# A nanobody against an ABM domain from Erysipelotrichales

A phenylalanine on one of the target's helices sits among the nanobody's first and third binding loops, with β-strands on one side and charged helical residues on the other. The target is an ABM domain-containing protein from Erysipelotrichales, possibly a single domain of it.

Target sequence: MYIVLVKNKVNQSKKTEYMRDSQLFAEEMKEVAGCKDTYVLTSADYEDVIVNVEVWESKYVYEQYDGHVFLKYKEKLKSNFISNTIETYTL

Starting nanobody: QVQLQESGGGLVQPGGSLRLSCAASGSIPSPEIMGWYRQAPGKQRELVAAIARRGSTAYADSVKGRFTISRDNAKNTVYLQMNSLKPEDTAVYYCTAEEYYLLTDYWGQGTQVTVSS

Co-folded model of the target and the binder:
């Protein structure tokens, strides 16, 4: 399994809006072939950090994904966050 | 370092057409997403169109049916065919390339499109 973890630092005044859009994005990502599960996490330590987790069948399947869900949500998500980092893991 | 070079802008009459091109050069092998933003004087920069490496597209509502985005992955080049141009389409058009989902992208210098009678 291939895990993509995106840690987002969000604008505090936009956090509620970001959470809503991130949850819709994550729900639609579960419909993508080869995306096994998704989570939207709030940081226990930092009130302005939201983490998106995607669990993929494999790295290859992730790399073949056409990006259609991301394209749908990218402007809404980008307008409400400050910065992010991406980490990837294998099981 | 990645560089994006736009071309194809210019002056055109209402109802006319233009085709924008943008080539990515440097160390970027195949951007995940390429796209076009535009900014008119005194307005915020807005997304016009984006295309994923595998061909999925997104368009602003104001350009749907008139503009078509395409890409050639072998050349790292994105194109914007702009038909039925309106004065409201007048702006500087910026090419973008993104390596990662949700991350900040690379930007070109912009090309002016002016739609005027």
């Amino acid at each position: 399994m291939y895990i993509v973890l995106v840690k987002n630092k969000v604008n505090q005044s936009k956090k509620t809006e970001y959470m809503r859009d991130s949850q819709l994005f994550a729900e639609e990502m579960k419909e993508v072939a080869g995306c096994k599960d998704t989570y939207v996490l709030t940081s226990a330590d930092y009130e302005d950090v939201i983490v998106n987790v995607e669990v993929w069948e494999s790295k290859y399947v992730y790399e073949q994904y056409d990006g259609h869900v991301f394209l749908k949500y990218k402007e809404k998500l980008k307008s409400n966050f400050i910065s992010n980092t991406i980490e990837t893991y294998t099981l | 370092q990645v560089q994006l070079q736009e071309s194809g802008g210019g002056l055109v009459q209402p109802g006319g057409s233009l085709r924008l091109s943008c080539a990515a050069s440097g160390s970027i092998p195949s951007p995940e997403i390429m796209g076009w933003y535009r900014q008119a004087p005194g307005k915020q920069r807005e997304l016009v169109a984006a295309i994923a490496r595998r061909g999925s597209t997104a368009y602003a509502d104001s350009v749907k049916g008139r503009f078509t985005i395409s890409r050639d992955n072998a050349k790292n080049t994105v194109y914007l065919q702009m038909n039925s141009l309106k004065p409201e389409d007048t702006a500087v058009y910026y090419c973008t390339a993104e390596e990662y989902y949700l991350l900040t992208d690379y930007w070109g210098q912009g090309t002016q499109v002016t739609v005027s009678s």

All structures and outcomes here are computed predictions, untested by experiment. Numbering runs sequentially along each chain and follows no antibody scheme. The phenylalanine is the target's Phe70, and the nanobody's binding loops are CDR1, CDR2 and CDR3. Each candidate is built from the running best and compared with it. Replaced residues are always the nanobody's, and the residues they touch are the target's.

## The binding loops and the helical face

Ser56 in CDR2 hydrogen-bonds to Asp66 and rests against His68, while Tyr100 in CDR3 only grazes Ile86. What happens with alanine in place of Ser56 and leucine in place of Tyr100?

Result: The modelled interaction gets much stronger, and both replacements carry forward. Ala56 keeps both neighbours without the hydrogen bond, and Leu100 settles against Tyr65 and Phe70. Better nonpolar packing is a plausible cause, though neither replacement is tested alone.

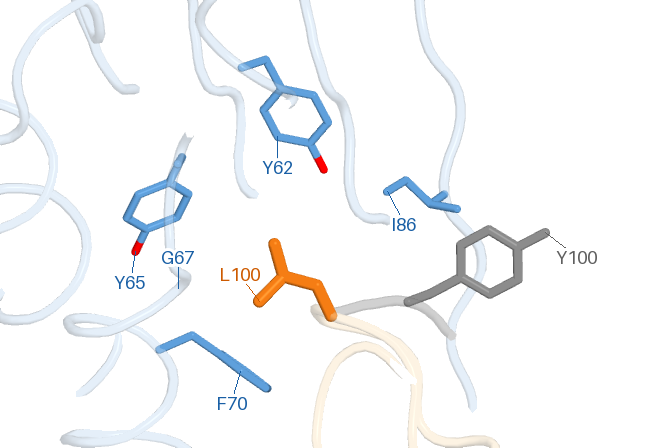
Leucine (new, orange) in place of Tyr100 (old, gray), with the target's Tyr65, Phe70 and Ile86 in blue. Each close-up shows one of several predicted models, with close polar atoms joined by dashes; a bond that most other predictions lack is treated as absent in the text.

Glu32 in CDR1 brushes Tyr65, and Asp105 in CDR3 forms a salt bridge with Lys78. What about arginine in place of Glu32 and serine in place of Asp105?

Result: Predicted binding is about the same, so the running best stands. Arg32 hydrogen-bonds to the backbone of Tyr62 and Tyr65, while Ser105 gives up the salt bridge. Gain and loss may cancel.

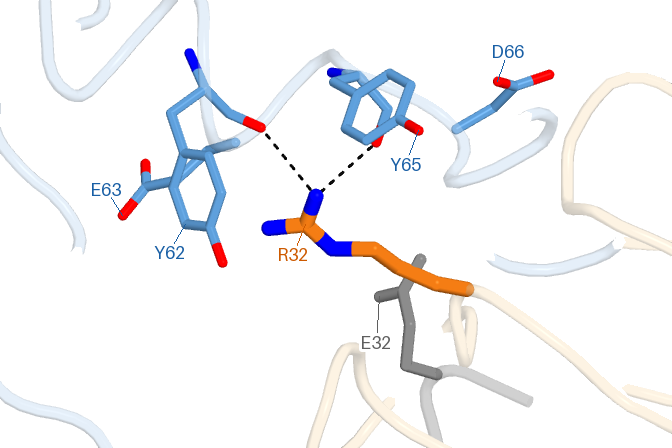
Arginine in place of Glu32, near the target's Tyr62 and Tyr65.

Thr104 in CDR3 has no steady contact with the target. How does serine fare in its place?

Result: The modelled interaction holds level, and threonine stays. Serine makes no lasting contact either.

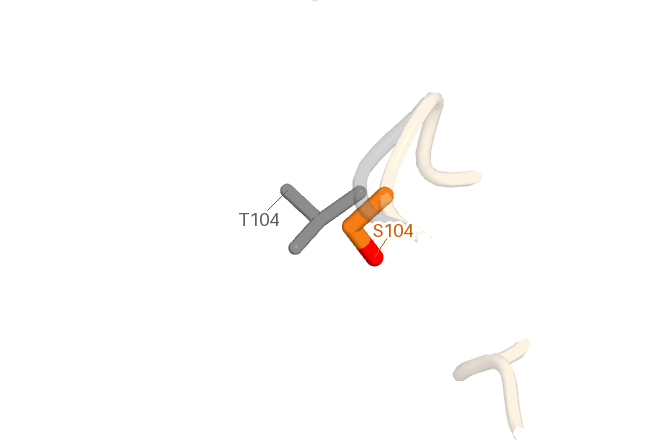
Serine in place of Thr104, with no target residue close enough to draw.

Ala56 lies against Asp66 and His68. What does asparagine do in its place?

Result: This candidate is expected to be a weaker binder and is dropped. Asn56 hydrogen-bonds to Asp66 but no longer packs against it, suggesting that a close fit matters more here than a polar bond.

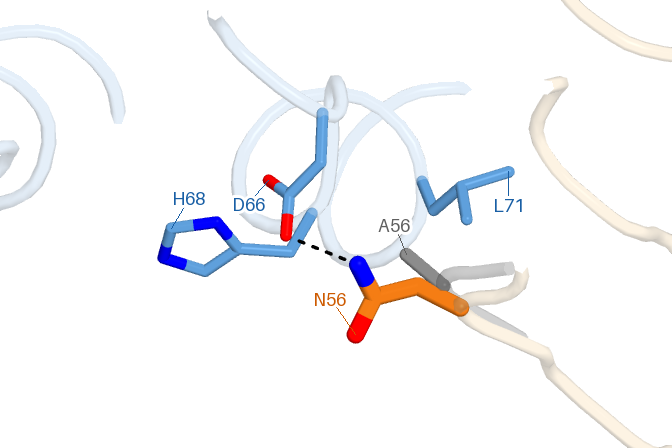
Asparagine in place of Ala56, beside the target's Asp66 and His68.

Glu98 in CDR3 forms salt bridges with Lys74 and Lys78. What follows from serine in its place?

Result: A much stronger binder is expected, and Ser98 joins the running best. It hydrogen-bonds to Lys74, which trades a bond to the nanobody's Tyr37 for a salt bridge with its Asp105. Nanobody residues Tyr101 and Leu103 gain packing on Tyr65 and Asn84, respectively. The smaller side chain probably lets the loop seat better.

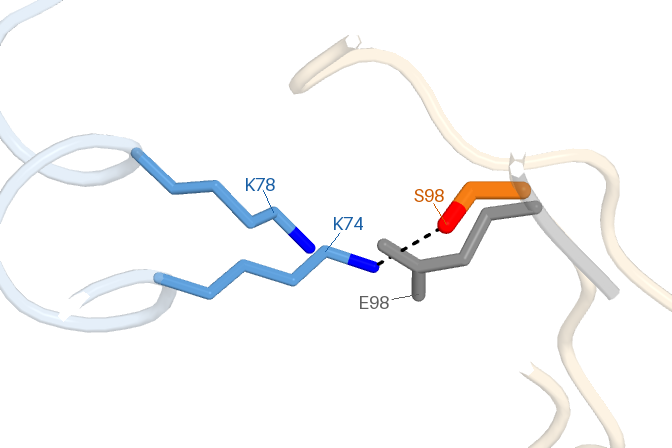
Serine in place of Glu98, with the target's Lys74 and Lys78.

## The pocket and its rim

Tyr101 in CDR3 occupies a pocket lined by Val4, Val6, Phe25, Tyr62, Tyr65, Phe70 and Ile86, and hydrogen-bonds to the target's Glu54. Ser98 bonds to Lys74. What happens with glutamate in place of Tyr101 and threonine in place of Ser98?

Result: The modelled interaction gets much weaker, and neither is kept. Thr98 preserves the lysine bond, but Glu101 loses the aromatic contacts and brings a negative charge close to Glu54. That mismatch is the likelier cause, although the pair is not separated.

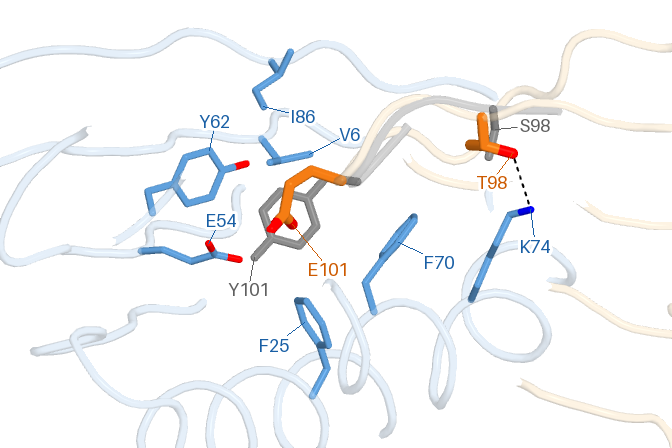
Glutamate in place of Tyr101 and threonine in place of Ser98, with the target's Phe25, Glu54, Phe70 and Lys74.

In CDR2, Ile51 skims Leu71, while Arg54 bonds to the Glu63 backbone and lies against Gln64 and Asp66. How do valine in place of Ile51 and tyrosine in place of Arg54 compare?

Result: The pair is expected to give a weaker binder and is set aside. Tyr54 keeps arginine's contacts, and Val51 loses only a marginal one, so contacts explain little. Losing a positive charge beside acidic residues may contribute.

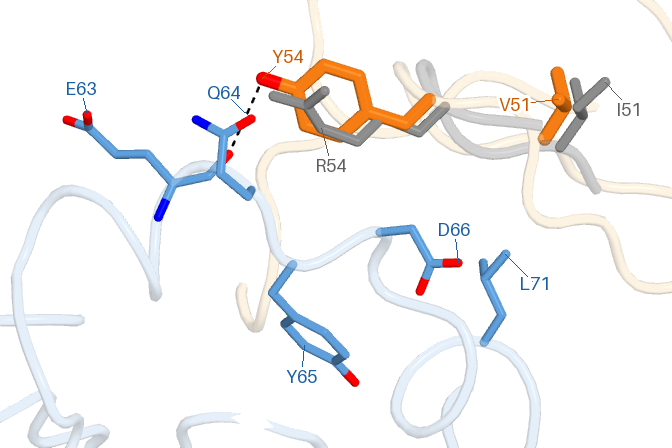
Tyrosine in place of Arg54 and valine in place of Ile51, near the target's Glu63, Asp66 and Leu71.

Leu102 in CDR3 lies along the strand residues Asn84, Thr85 and Ile86. What does alanine do in its place?

Result: The modelled interaction gets weaker, so leucine stays. Alanine seems too short to cover the strand, and the nanobody's Tyr101 also loses its packing on Tyr65.

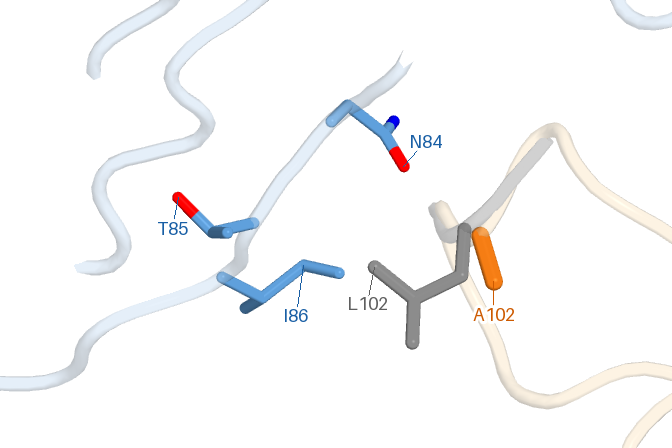
Alanine in place of Leu102, beside the target's Asn84, Thr85 and Ile86.

Leu100 nestles against Tyr62, Tyr65 and Phe70. What about valine in its place?

Result: Expect a much weaker binder, which is not carried forward. Val100 packs on Ile86 instead, and the nanobody's Tyr101 slips off Tyr65. Valine is also nonpolar, but apparently lacks the reach for these rings.

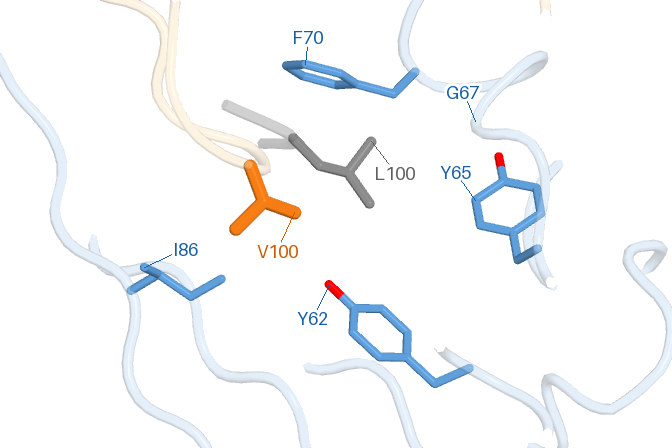
Valine in place of Leu100, with the target's Tyr62, Tyr65, Phe70 and Ile86.

Ala52 in CDR2 lightly touches Asp66 and Leu71, and Leu102 covers the strand from Asn84 to Ile86. What comes of serine in place of Ala52 and arginine in place of Leu102?

Result: The modelled interaction is essentially unchanged, as is the running best. Ser52 bonds to the Asp66 backbone. Arg102 bonds to the Asn84 backbone and keeps Ile86, but the nanobody's Leu103 loses its hold on Asn84. These effects may offset each other.

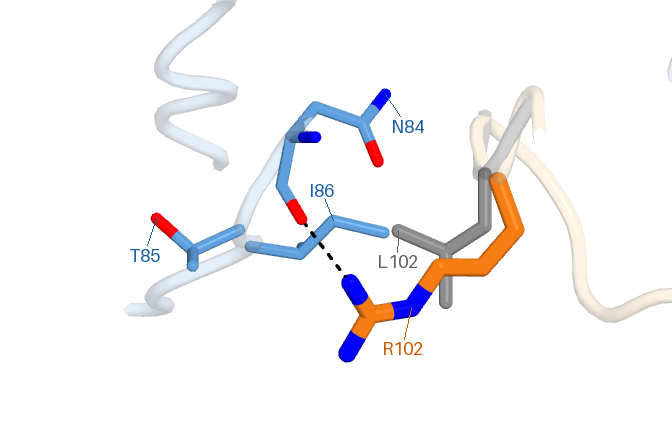
Arginine in place of Leu102, along the target's Asn84, Thr85 and Ile86.

Thr104 now grazes Phe81. How does serine in its place fare in this setting?

Result: Predicted binding again stays level, and threonine remains. Serine's contact is just as faint, so the methyl group seems to add little.

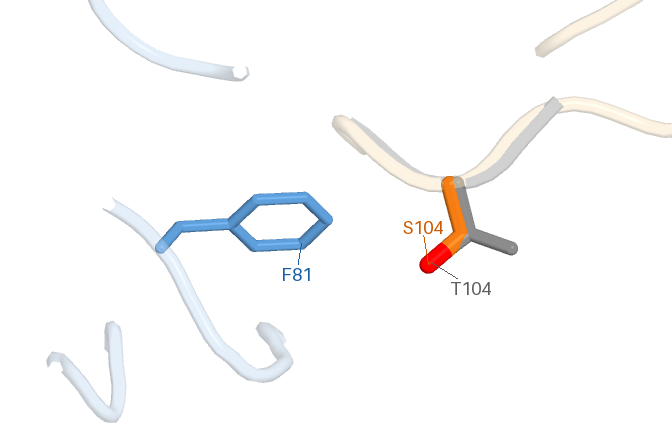
Serine in place of Thr104, near the target's Phe81.

Tyr101 spans the pocket from Phe70 to the target's Glu54. What happens with threonine in its place?

Result: The candidate is expected to be a far weaker binder and is discarded. It has no reliably predicted pose, so new contacts cannot be read. A short side chain presumably leaves the pocket unfilled.

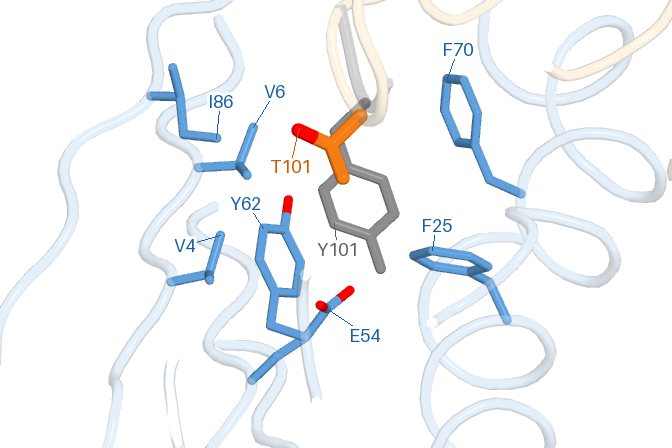
Threonine in place of Tyr101, with the target's Val6, Phe25, Glu54 and Phe70.

In CDR3, Glu99 only brushes Phe70, and Thr104 does the same to Phe81. What about methionine in place of Glu99 and tyrosine in place of Thr104?

Result: The modelled interaction gets weaker, and both are dropped. The new contacts are as faint as the old and do not explain the decline.

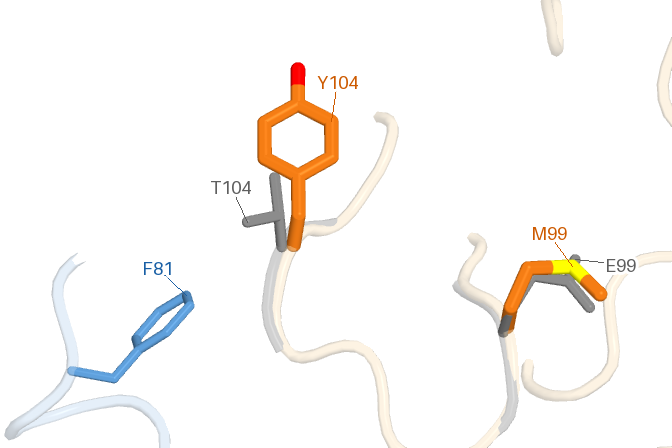
Tyrosine in place of Thr104 and methionine in place of Glu99, with the target's Phe81.

Ile33 in CDR1 rests on Phe70 and Leu71. Leu103 in CDR3 sits among Phe70, Leu77, Lys78, Phe81 and Asn84. What follows from glycine in place of Ile33 and arginine in place of Leu103?

Result: A far weaker binder is expected, with no dependable pose, and the running best stands. Glycine removes a nonpolar side chain, and arginine brings positive charge to a greasy patch near lysines. Either could be responsible.

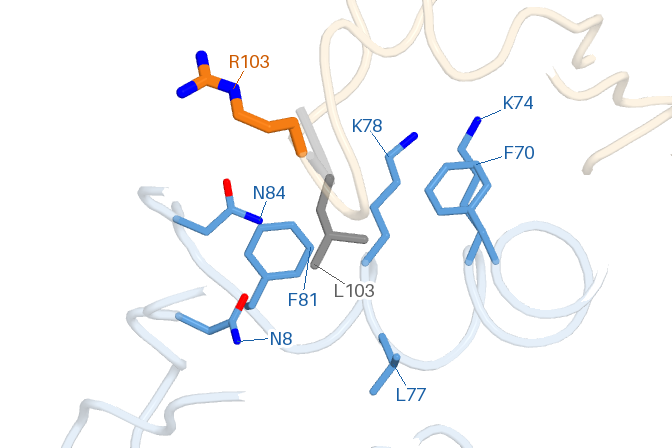
Arginine in place of Leu103, among the target's Phe70, Leu77, Lys78 and Phe81.

## The Asp66 loop and the strand edge

Ala56 rests against His68. How does leucine do in its place?

Result: The modelled interaction gets much weaker, so alanine stays. Leu56 keeps His68 and reaches Leu71, so lost contact at this position is not the explanation. Together with asparagine, it suggests there is room only for a small residue.

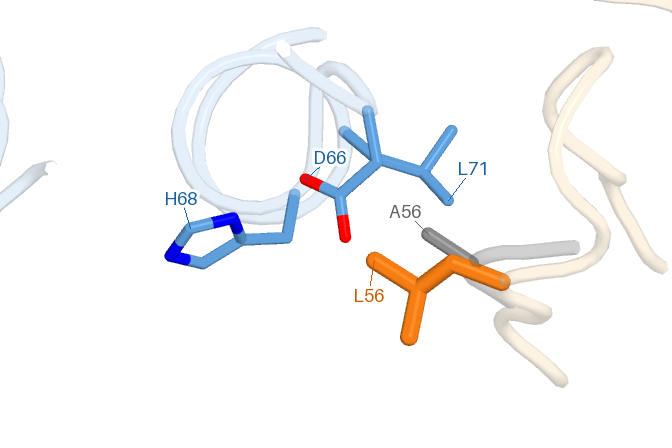
Leucine in place of Ala56, near the target's Asp66, His68 and Leu71.

Leu102 packs along Asn84, Thr85 and Ile86. What does threonine do in its place?

Result: This candidate is expected to be a much weaker binder and is not kept. Thr102 hardly touches the target, and the nanobody's Leu103 loses both its backbone bond to Asn84 and its packing on Lys78. A short, branched residue may unsettle the neighbouring loop.

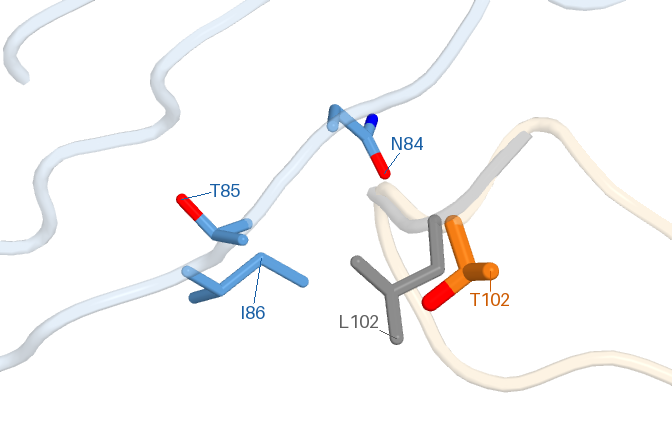
Threonine in place of Leu102, beside the target's Asn84, Thr85 and Ile86.

Ala52 makes only glancing contact with Asp66 and Leu71. What happens with serine in its place and no other replacement?

Result: The modelled interaction gets stronger, and Ser52 enters the running best. It bonds to the Asp66 backbone, and the nanobody's Ala56 packs against Asp66 again. The hydroxyl appears to secure CDR2 with little added bulk, which suggests that Arg102 masked its benefit earlier.

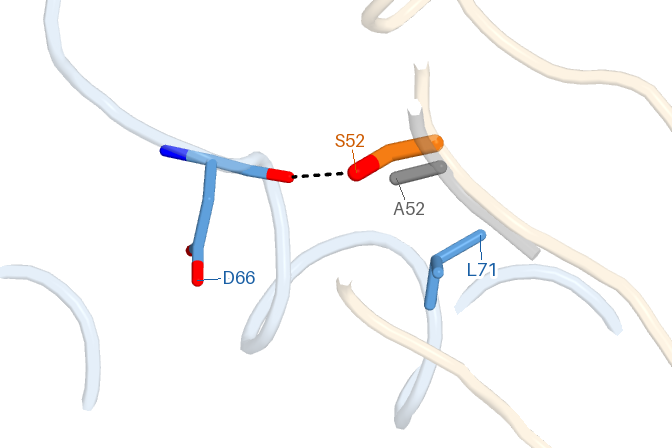
Serine in place of Ala52, with the target's Asp66 and Leu71.

Leu100 contacts Tyr62, Tyr65 and Phe70, while Leu102 covers Asn84 to Ile86. How do valine in place of Leu100 and asparagine in place of Leu102 fare?

Result: Expect a far weaker binder, so both leucines remain. Each new residue makes only faint contact, and the nanobody's Leu103 lets go of Asn84. Valine was costly by itself, leaving asparagine's share uncertain.

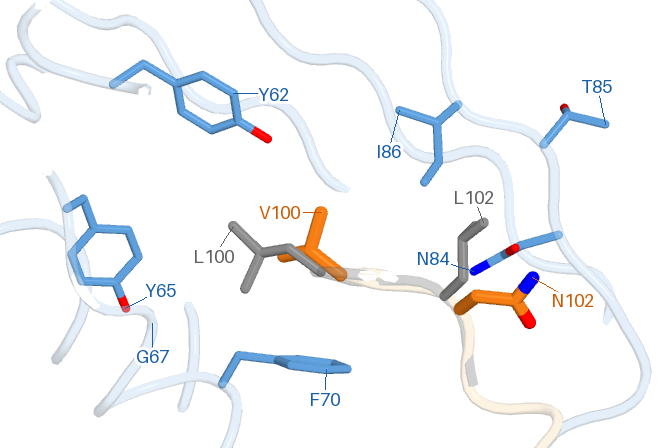
Asparagine in place of Leu102 and valine in place of Leu100, with the target's Tyr62, Phe70, Asn84 and Ile86.

Arg54 bonds to Gln64 and the Glu63 backbone and lies against Asp66, while Leu102 follows the strand from Asn84 to Ile86. What about asparagine in place of Arg54 and histidine in place of Leu102?

Result: The modelled interaction gets much weaker, and neither is adopted. Asn54 bonds to the Tyr65 backbone but loses Glu63 and Gln64, and His102 retains only Ile86. Either loss could account for the decline.

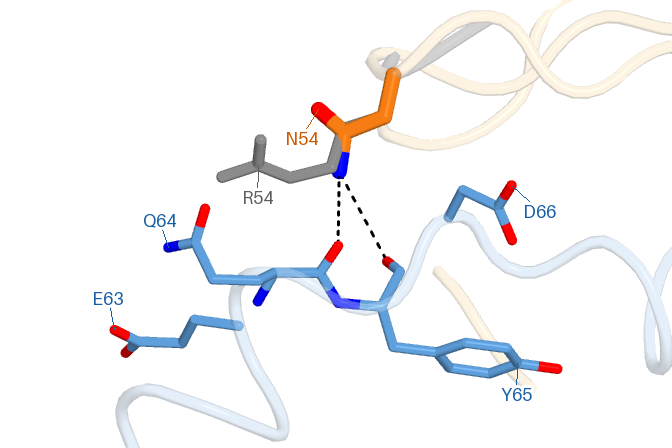
Asparagine in place of Arg54, near the target's Glu63, Gln64, Tyr65 and Asp66.

## What the target asks of a binder

The best design overall carries Ser52, Ala56, Ser98 and Leu100. It has a confidently predicted interface and is expected to be a much stronger binder than the starting nanobody.

Its sequence: QVQLQESGGGLVQPGGSLRLSCAASGSIPSPEIMGWYRQAPGKQRELVAAISRRGATAYADSVKGRFTISRDNAKNTVYLQMNSLKPEDTAVYYCTASELYLLTDYWGQGTQVTVSS

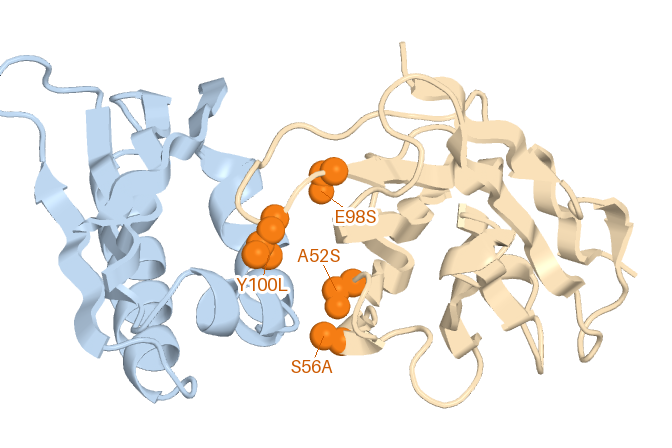
The whole complex, with the target in pale blue, the nanobody in pale orange and side chains that differ from the start as orange spheres.

The predictions favor a CDR3 built around Tyr101, whose ring fills the pocket and bonds to the target's Glu54. Leucines flank it: Leu100 against the target's aromatic rings, Leu102 along the strand, and Leu103 between Phe70 and Phe81. Serine suits position 98, sharing the target's Lys74 with the nanobody's Asp105.

In CDR2, they favor a small hydrogen-bonding residue at 52 and alanine at 56. Arg54 and CDR1's Ile33 look worth keeping, although they, like Leu103, are only ever replaced alongside another residue.

The predictions argue against bulk at 56, glutamate at 98, shorter side chains at 100 to 102, and probably negative charge in the pocket. Throughout, they reward a close fit more consistently than an extra hydrogen bond or salt bridge.